Designing a minibinder against an acyltransferase from Candidatus Lokiarchaeota archaeon

Target acyltransferase sequence: MKIGNNCHISQKAIPDPLLPELIEFEDGSGCGIGVKLLTHNAMNIQHGSFSFGPIKIGKNARIGAYSVVLPGVTIGEGSIIGANSLVSEDIPPFSIAFGSPAKVVRELTEDEKKMVNKDY

Starting minibinder sequence: MSKFLERLREEYGFDDDDFELFQLIAELIDDPEEAAIKIADFYAIFQGEEDDDEVEELMERFVRAAEEEANQ

Structure prediction before any mutation:
């Protein structure tokens, strides 16, 4: 994995062992307990394909506990993913998203942006 | 559901933005245990809690509060 400065990655997180070098945590980013980061997709193997997709966790972004991030997803700067989410598409910066599949619920307030940066 | 959040707000000191988010989660998520886990995890992130054991304990406390209200 490519890990920036001051990252907050749970020791109980589960990065994909196949190609962990495709996972990048930018400065101040992190993920919680039981988060699965998948860099490979074998769903199309019956159709003769096996694909890889990088995962990028933007500066100060946080992935809530027990969430799954699919290959090729970028989570934008400062965004927070709620626990037990399936992140199947890119998440824009400074957003709160959750669900299966994860959807943006709202943007961070200015005070919330400050709280995330305090961990940094 | 709202009474459990009001009790937690008094105990943990949720600000207005956090409380609004937690109410929205409780409205959108039918399963009280699932809602409580999400709420506890967001709260831990906002507080900067990095210790996995403390986060798990917080989740257990919030789940217990939600279950007690649902069983009344």
């Amino acid at each position: 994995m490519k890990i920036g400065n001051n990252c907050h990655i749970s020791q109980k997180a589960i990065p994909d062992p196949l190609l962990p070098e495709l996972i990048e945590f930018e400065d101040g980013s992190g993920c919680g307990i039981g988060v699965k980061l998948l860099t490979h997709n074998a769903m199309n193997i019956q159709h003769g394909s096996f694909s890889f997709g990088p995962i990028k966790i933007g500066k100060n972004a946080r992935i809530g506990a027990y969430s799954v991030v699919l290959p090729g997803v970028t989570i934008g700067e400062g965004s927070i993913i709620g626990a037990n989410s399936l992140v199947s598409e890119d998440i824009p910066p400074f957003s709160i998203a959750f669900g299966s599949p994860a959807k943006v619920v709202r943007e961070l307030t200015e005070d919330e942006k400050k709280m995330v940066n305090k961990d940094y | 559901m709202s009474k459990f959040l009001e009790r937690l707000r008094e105990e943990y000191g949720f600000d207005d933005d956090d409380f609004e988010l937690f109410q929205l989660i409780a409205e959108l998520i039918d399963d009280p245990e699932e809602a409580a886990i999400k709420i506890a995890d967001f709260y831990a992130i906002f507080q900067g809690e990095e210790d996995d054991d403390e986060v798990e304990e917080l989740m257990e406390r919030f789940v217990r509060a939600a279950e007690e209200e649902a069983n009344q």

Binding was never measured, so every structure and outcome described here is a computed prediction.

1. The first mutant combined I45K and D52L. In the starting binder, Ile45 on helix 3 lay against the target's Arg62 and Ile80, while Asp52 on helix 4 hydrogen-bonded to target Ser10 and touched Ile33. The pair was predicted to be severely damaging, and the starting design remained the current lead. The mutant could not be placed reliably on the target. A charge in a nonpolar contact or the loss of a hydrogen-bonding group could each have been responsible.

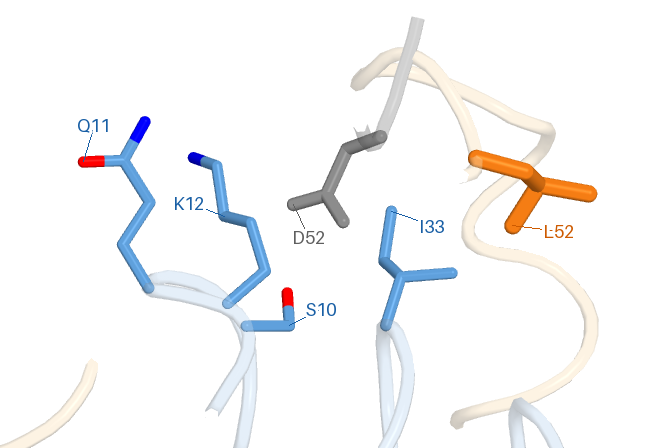
D52L near target Ser10, Gln11, Lys12 and Ile33, with the old side chain in gray, the new one in orange and target residues in blue. Only one of the repeated predictions is pictured each time, with dashes for its possible hydrogen bonds; a bond that most other predictions lack is treated as absent in the text.

2. L21E and F46Y altered binder Leu21 on helix 2, which touched target Ile96, and binder Phe46 on helix 3, which touched target Ile80. This mutant underperformed the current lead in silico and was dropped. Glu21 formed a salt bridge with target Arg106, but Tyr46 only grazed that arginine, Ile80 and Ile96. The new ion pair apparently could not make up for looser hydrophobic packing.

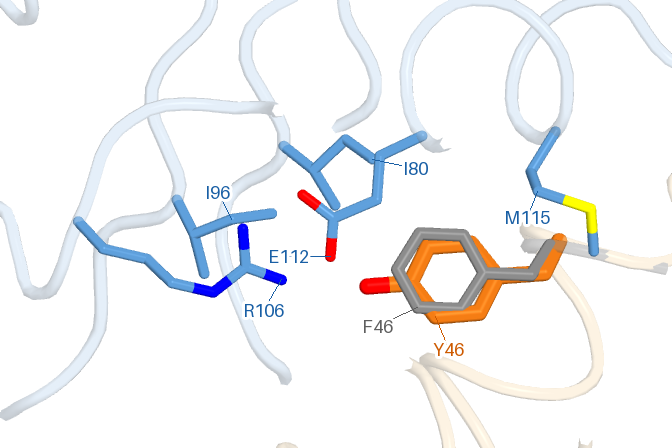
F46Y with target Ile80, Ile96, Arg106, Glu112 and Met115.

3. I45D and Q47H both fell on binder helix 3, where Ile45 contacted the target's Arg62 and Ile80 and Gln47 had no consistent partner. The result was computed to be unfavorable, so neither was kept. Asp45 scarcely reached the isoleucine's former partners, and His47 found none. Binder Phe46 gained a contact with target Glu112, while binder Met59 lost target Tyr66. Although an aspartate might seem suited to a nearby arginine, this site probably needed nonpolar bulk more than an opposite charge.

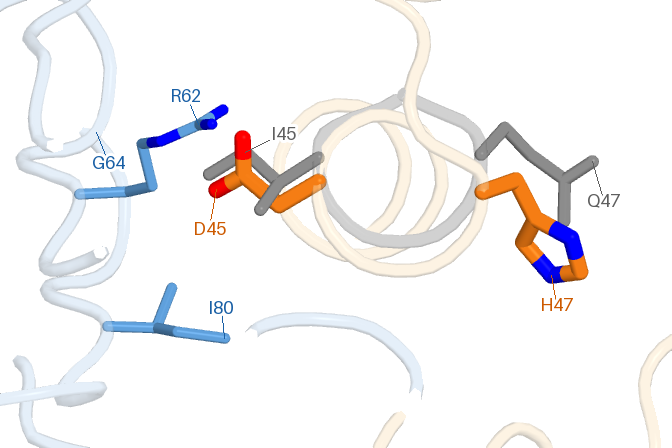
I45D and Q47H with target Arg62, Gly64 and Ile80.

4. L21Q was paired with E56D. Binder Leu21 rested on target Ile96, and Glu56 on helix 4 formed a salt bridge with target Lys12 while touching Ile33. Together the substitutions were expected to hurt badly, and the current lead stood. No dependable binding arrangement emerged, so any damage from a polar group at position 21 could not be separated from that of a shorter acid at 56.

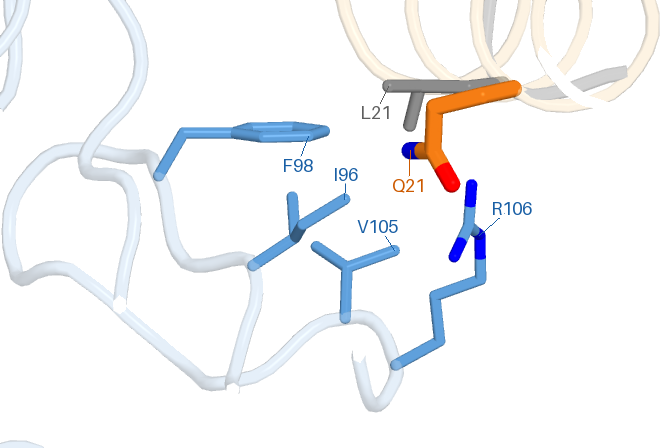
L21Q overlaid on the earlier design's pose, with target Ile96, Phe98, Val105 and Arg106.

5. I25F enlarged a helix 2 residue that touched target Phe98, and D53Q neutralized a helix 4 residue that brushed target Lys12. The mutant underperformed by a wide margin in silico and was discarded. Phe25 reached target Ile96 as well as Phe98, and Gln53 made no lasting contact. However, binder Phe42 lost target Phe98, binder Glu56 lost its salt bridge, and binder Met59 lost target Tyr66. The larger ring may have made room for itself at the expense of the wider interface.

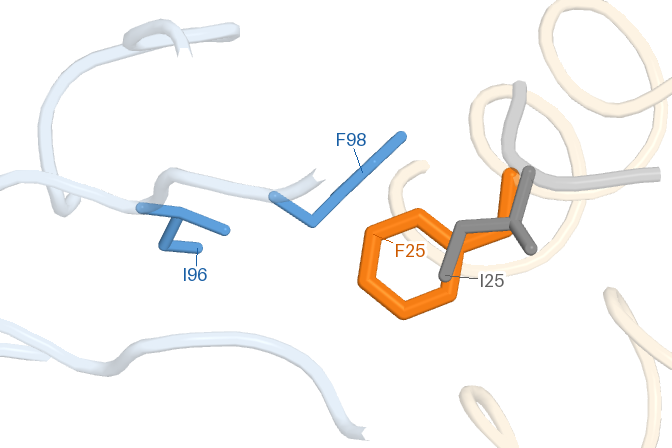
I25F with target Ile96 and Phe98.

6. K38S and E56K were tested together. Binder Lys38 on helix 3 hydrogen-bonded to the backbone of target Ala83 and lay against Ala83 and Phe98, while binder Glu56 paired with target Lys12. The combination was predicted to be damaging and was not carried forward. Ser38 only skimmed target Gly82 and Ala83, and Lys56 kept the contact with target Ile33 without the salt bridge. Reduced packing at 38, the charge reversal at 56, or both could explain the result.

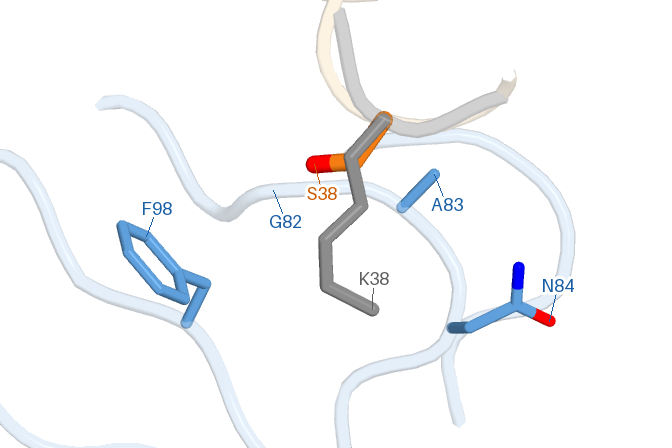
K38S with target Gly82, Ala83, Asn84 and Phe98.

7. I25V trimmed the binder isoleucine beside target Phe98, and K38I replaced the lysine that touched target Ala83 and Phe98. This mutant outperformed the starting design in silico and became the current lead. Val25 still met Phe98, while Ile38 settled against target Ala83 and Asn84 without the lysine's backbone hydrogen bond. A branched nonpolar side chain may have covered this loop at a lower desolvation cost, although neither substitution could be credited alone.

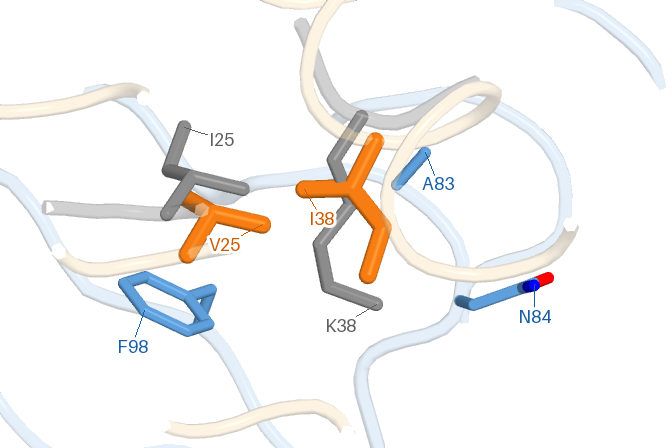
K38I and I25V with target Ala83, Asn84 and Phe98.

8. I38D and F42L changed helix 3 of the new lead. Ile38 touched target Ala83 and Asn84, and Phe42 spanned the target's Ile80, Gly82, Ile96 and Phe98. The pair was computed to be highly unfavorable and was rejected. Asp38 hydrogen-bonded to the Ala83 backbone, but Leu42 made only glancing contact with Ile80 and Gly82. Binder Ile29 and Met59 also lost target Phe98 and Tyr66, respectively. Leucine probably could not fill the space occupied by the ring, and the added hydrogen bond did not appear to compensate.

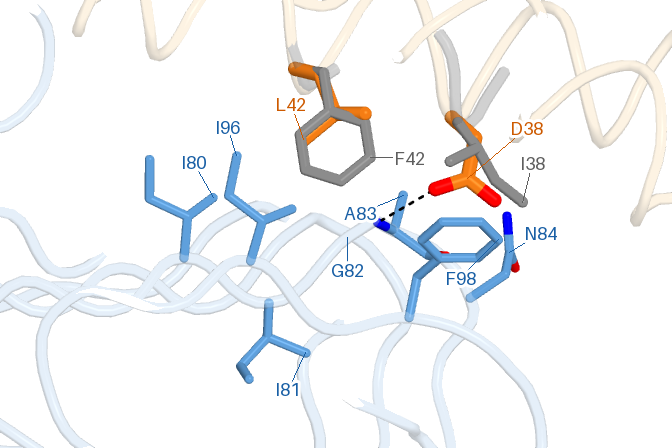
F42L and I38D with target Ile80, Gly82, Ala83, Asn84, Ile96 and Phe98.

9. D41S and F46H also lay on helix 3. Binder Asp41 fitted against target Gly64 and Ala83 and hydrogen-bonded to the Ala65 backbone. In the current lead, Phe46 contacted target Ile80, Ile96, Glu112 and Met115. The substitutions were expected to hurt greatly, and both were left behind. The model found no convincing placement for the binder. Serine may have been too short for the backbone bond, or histidine too polar for the phenylalanine's site.

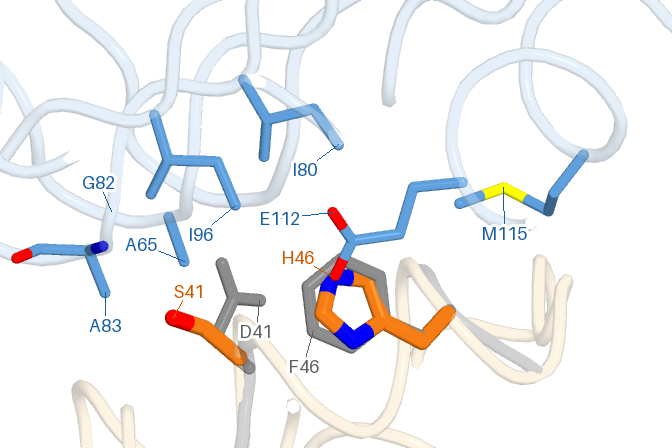
F46H and D41S overlaid on the earlier design's pose, with target Ala65, Ile80, Ala83, Ile96, Glu112 and Met115.

10. L24E replaced a helix 2 leucine that touched target Val105, and E50Y replaced a loop glutamate that hydrogen-bonded to target His8. The mutant was predicted to be tolerated, with no clear gain, so the current lead was retained. Glu24 still touched Val105, and Tyr50 lay against target His8 and Arg62 without the hydrogen bond. Binder Val55 lost target Ile33. Both substituted positions seemed permissive, though opposing effects could have canceled.

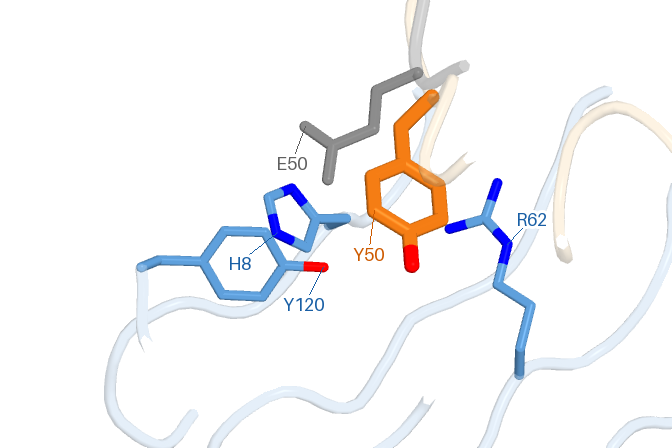
E50Y with target His8, Arg62 and Tyr120.

11. E50R and E56V removed the binder glutamates that engaged target His8 and Lys12, respectively. Their joint effect was computed to be roughly neutral, and they were not adopted. Arg50 preserved a hydrogen bond to His8 and reached target Tyr120. Val56 touched target Ile33, while binder Val55 no longer did. The salt bridge to Lys12 therefore looked dispensable, at least in this combination.

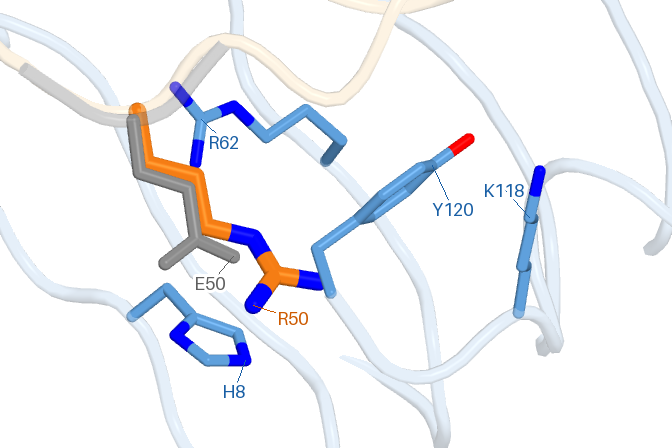
E50R with target His8, Arg62, Lys118 and Tyr120.

12. L21Q and D41N introduced amides in place of binder Leu21, on target Ile96, and binder Asp41, bonded to the target's Ala65 backbone. This pairing was predicted to be very damaging, leaving the current lead in place. Gln21 hydrogen-bonded to target Arg106 instead of covering Ile96, whereas Asn41 kept the aspartate's contacts. Binder Ile45 lost target Arg62, and binder Phe46 lost target Ile80. As with L21E, a polar link to Arg106 seemed a poor exchange for nonpolar packing.

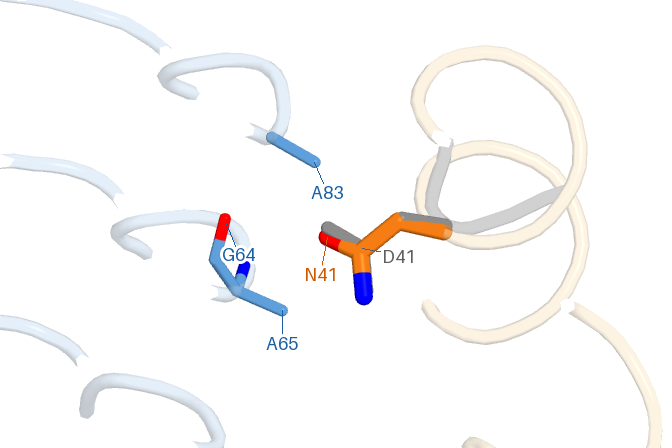
D41N with target Gly64, Ala65 and Ala83.

13. D41N appeared again with L21V, altering the same binder contacts with target Ala65 and Ile96. The mutant underperformed in silico, though less severely than the preceding one, and was set aside. Val21 stayed on Ile96, Asn41 kept the backbone bond but lost target Gly64, and binder Glu20 gained a salt bridge with target Arg106. Because both mutants carried Asn41, their comparison favored valine over glutamine at 21, probably for its nonpolar surface. The remaining deficit could have come from either valine's smaller size or the missing charge at 41.

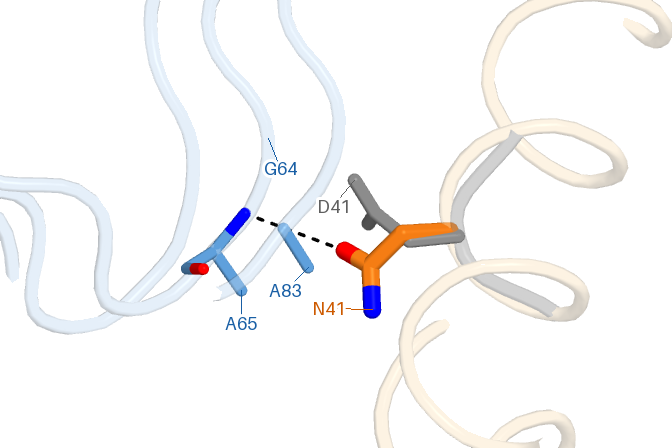
D41N beside target Gly64, Ala65 and Ala83.

14. D17N and D53E were conservative substitutions at binder Asp17, which touched target Thr109 from helix 2, and binder Asp53, which had no stable partner in the current lead. They were expected neither to help nor to hurt appreciably, and the lead did not change. Asn17 lightly brushed target Arg106 and Thr109, and Glu53 remained unengaged. Both positions were probably peripheral.

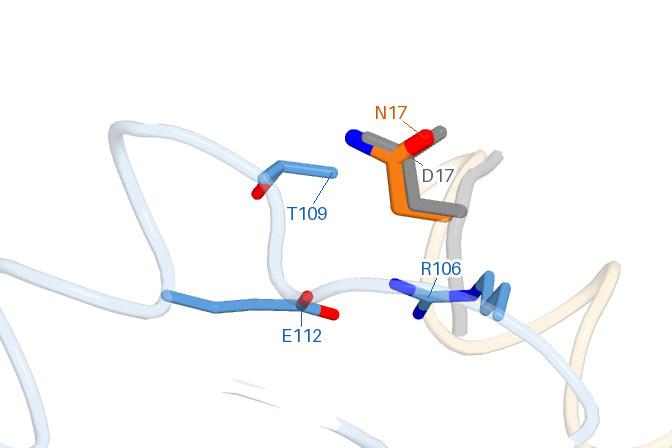
D17N with target Arg106, Thr109 and Glu112.

15. F42W and F46P replaced the helix 3 phenylalanines that shared the target's Ile80 and Ile96. The outcome was computed to be strongly unfavorable, and both phenylalanines were retained. No trustworthy complex was obtained, so contacts could not explain the result. On general grounds, tryptophan might have crowded the site, while proline would have removed an aromatic surface and could have distorted the helix.

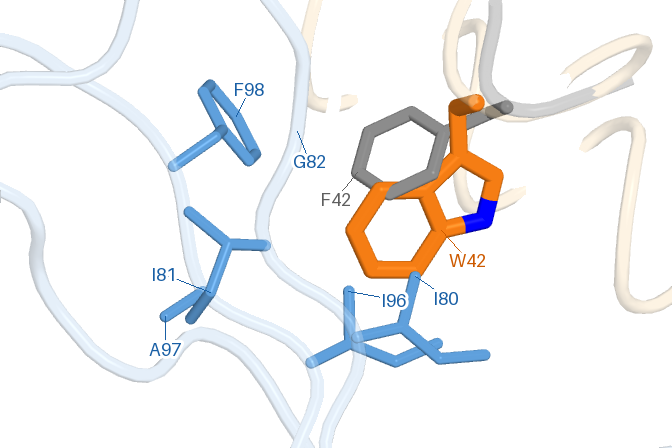
F42W overlaid on the earlier design's pose, with target Ile80, Ile81, Gly82, Ile96, Ala97 and Phe98.

16. E34F and I38V lay a turn apart on helix 3, where Glu34 grazed target Asn84 and Ile38 contacted target Ala83 and Asn84. The pair was expected to hurt and was not kept. Phe34 rested against Asn84, while Val38 held only Ala83. Valine, like serine earlier, may have been too small for position 38, but a cost from the new aromatic ring was also possible.

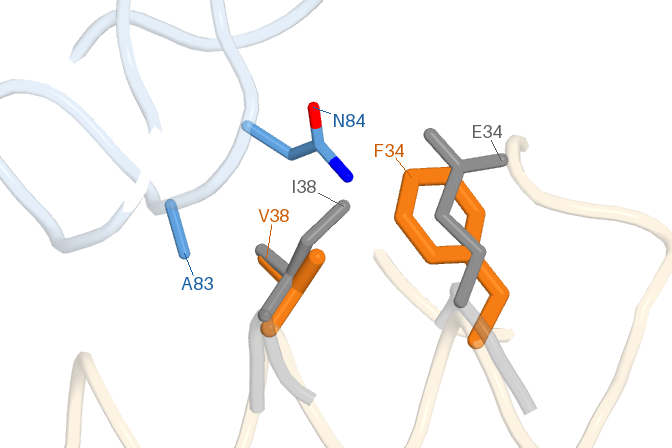
I38V and E34F with target Ala83 and Asn84.

17. I37T and F46S placed hydroxyl groups on helix 3. Binder Ile37 had only marginal contact with target Ala83, whereas Phe46 sat among target Ile80, Ile96, Glu112 and Met115. In silico, the mutant underperformed the current lead and was dropped. Thr37 stayed marginal, and Ser46 had no persistent contact. Binder Ile45, Val55 and Met59 lost target Ile80, Ile33 and Tyr66, respectively. Removal of the ring was the likelier cause, perhaps because it had steadied the neighboring contacts.

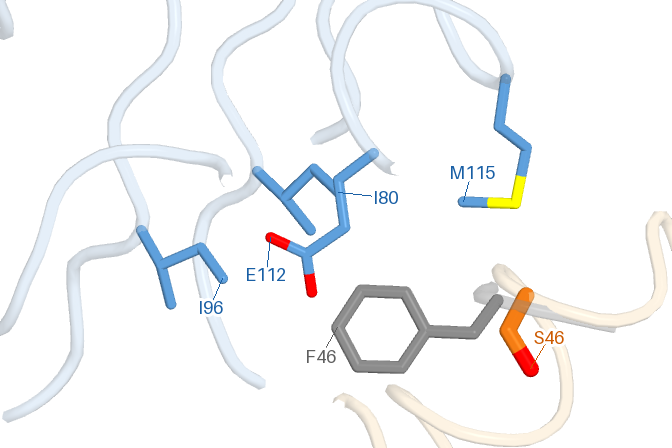
F46S with target Ile80, Ile96, Glu112 and Met115.

18. S2P and A65V changed binder Ser2, in the N-terminal loop, and Ala65, on binder helix 4, neither of which consistently touched the target. The mutant was predicted to be advantageous and became the current lead. Pro2 and Val65 made no regular target contact either, so the interface offered no explanation. An effect on the binder's own fold was possible but unproven.

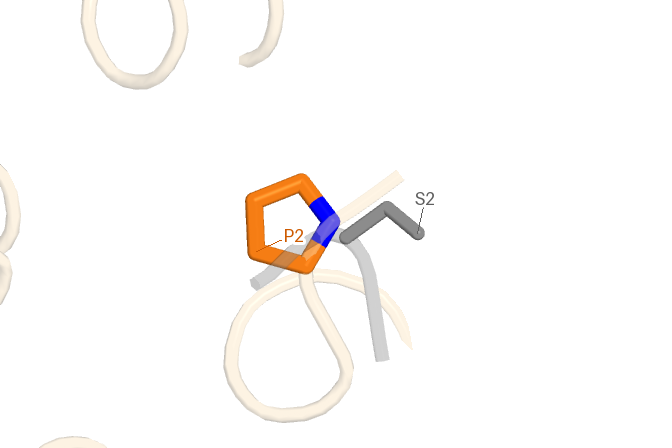
S2P, with no target residue close enough to be drawn.

19. L24T and L28R replaced helix 2 leucines that touched target Val105 and Phe98, respectively. The combination was computed to be favorable relative to the current lead, and both substitutions were kept. Thr24 now contacted Phe98 instead of Val105, and Arg28 also lay against Phe98. Arginine's long chain and flat guanidinium group can suit an aromatic ring while leaving the charge hydrated. That may have helped here, though the contributions were not separated.

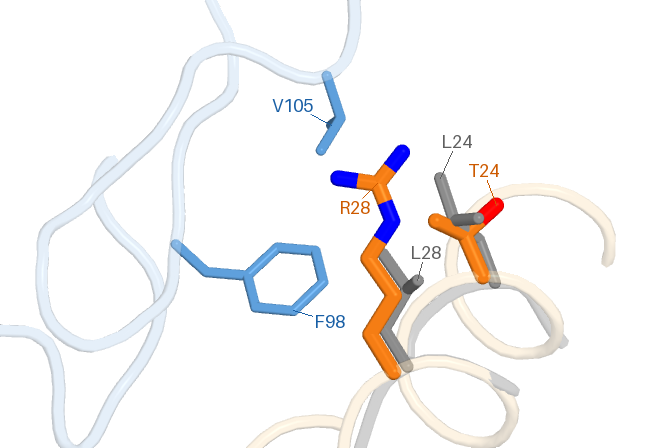
L24T and L28R with target Phe98 and Val105.

Mutant 19 was the best design overall. It carried S2P, L24T, I25V, L28R, K38I and A65V, far outperformed the starting design in silico, and had a confidently predicted interface.

Final sequence: MPKFLERLREEYGFDDDDFELFQTVAERIDDPEEAAIIIADFYAIFQGEEDDDEVEELMERFVRVAEEEANQ

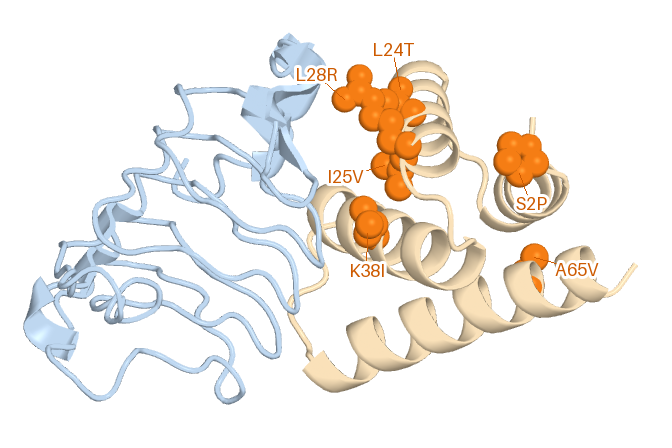
The final complex, with the target in pale blue, the binder in pale orange and side chains that differ from the start as orange spheres.

The predictions favored a binder that covered the target's hydrophobic surface around Ile80, Ile96 and Phe98. The preferred binder residues were phenylalanine at 42 and 46, leucine at 21 and isoleucine at 45. Beside them, the best design used isoleucine at 38 against target Ala83 and aspartate at 41 to bond with the target's Ala65 backbone. It surrounded target Phe98 with compact side chains at 24 and 25, arginine at 28 and isoleucine at 29. Since substitutions came in pairs, these individual preferences remained inferences.

Farther along the binder, Asp52 bonded to target Ser10, while Val55 and Met59 covered target Ile33 and Tyr66, although their separate importance was not established. Binder positions 17, 50, 53 and 56 accepted some variation. The predictions argued against polar replacements at 21, 45 and 46, a bulky ring at 25, small or acidic residues at 38, and replacing Asp41 or Phe42. Above all, they favored preserving well-fitted nonpolar contacts over trading them for a new hydrogen bond or salt bridge.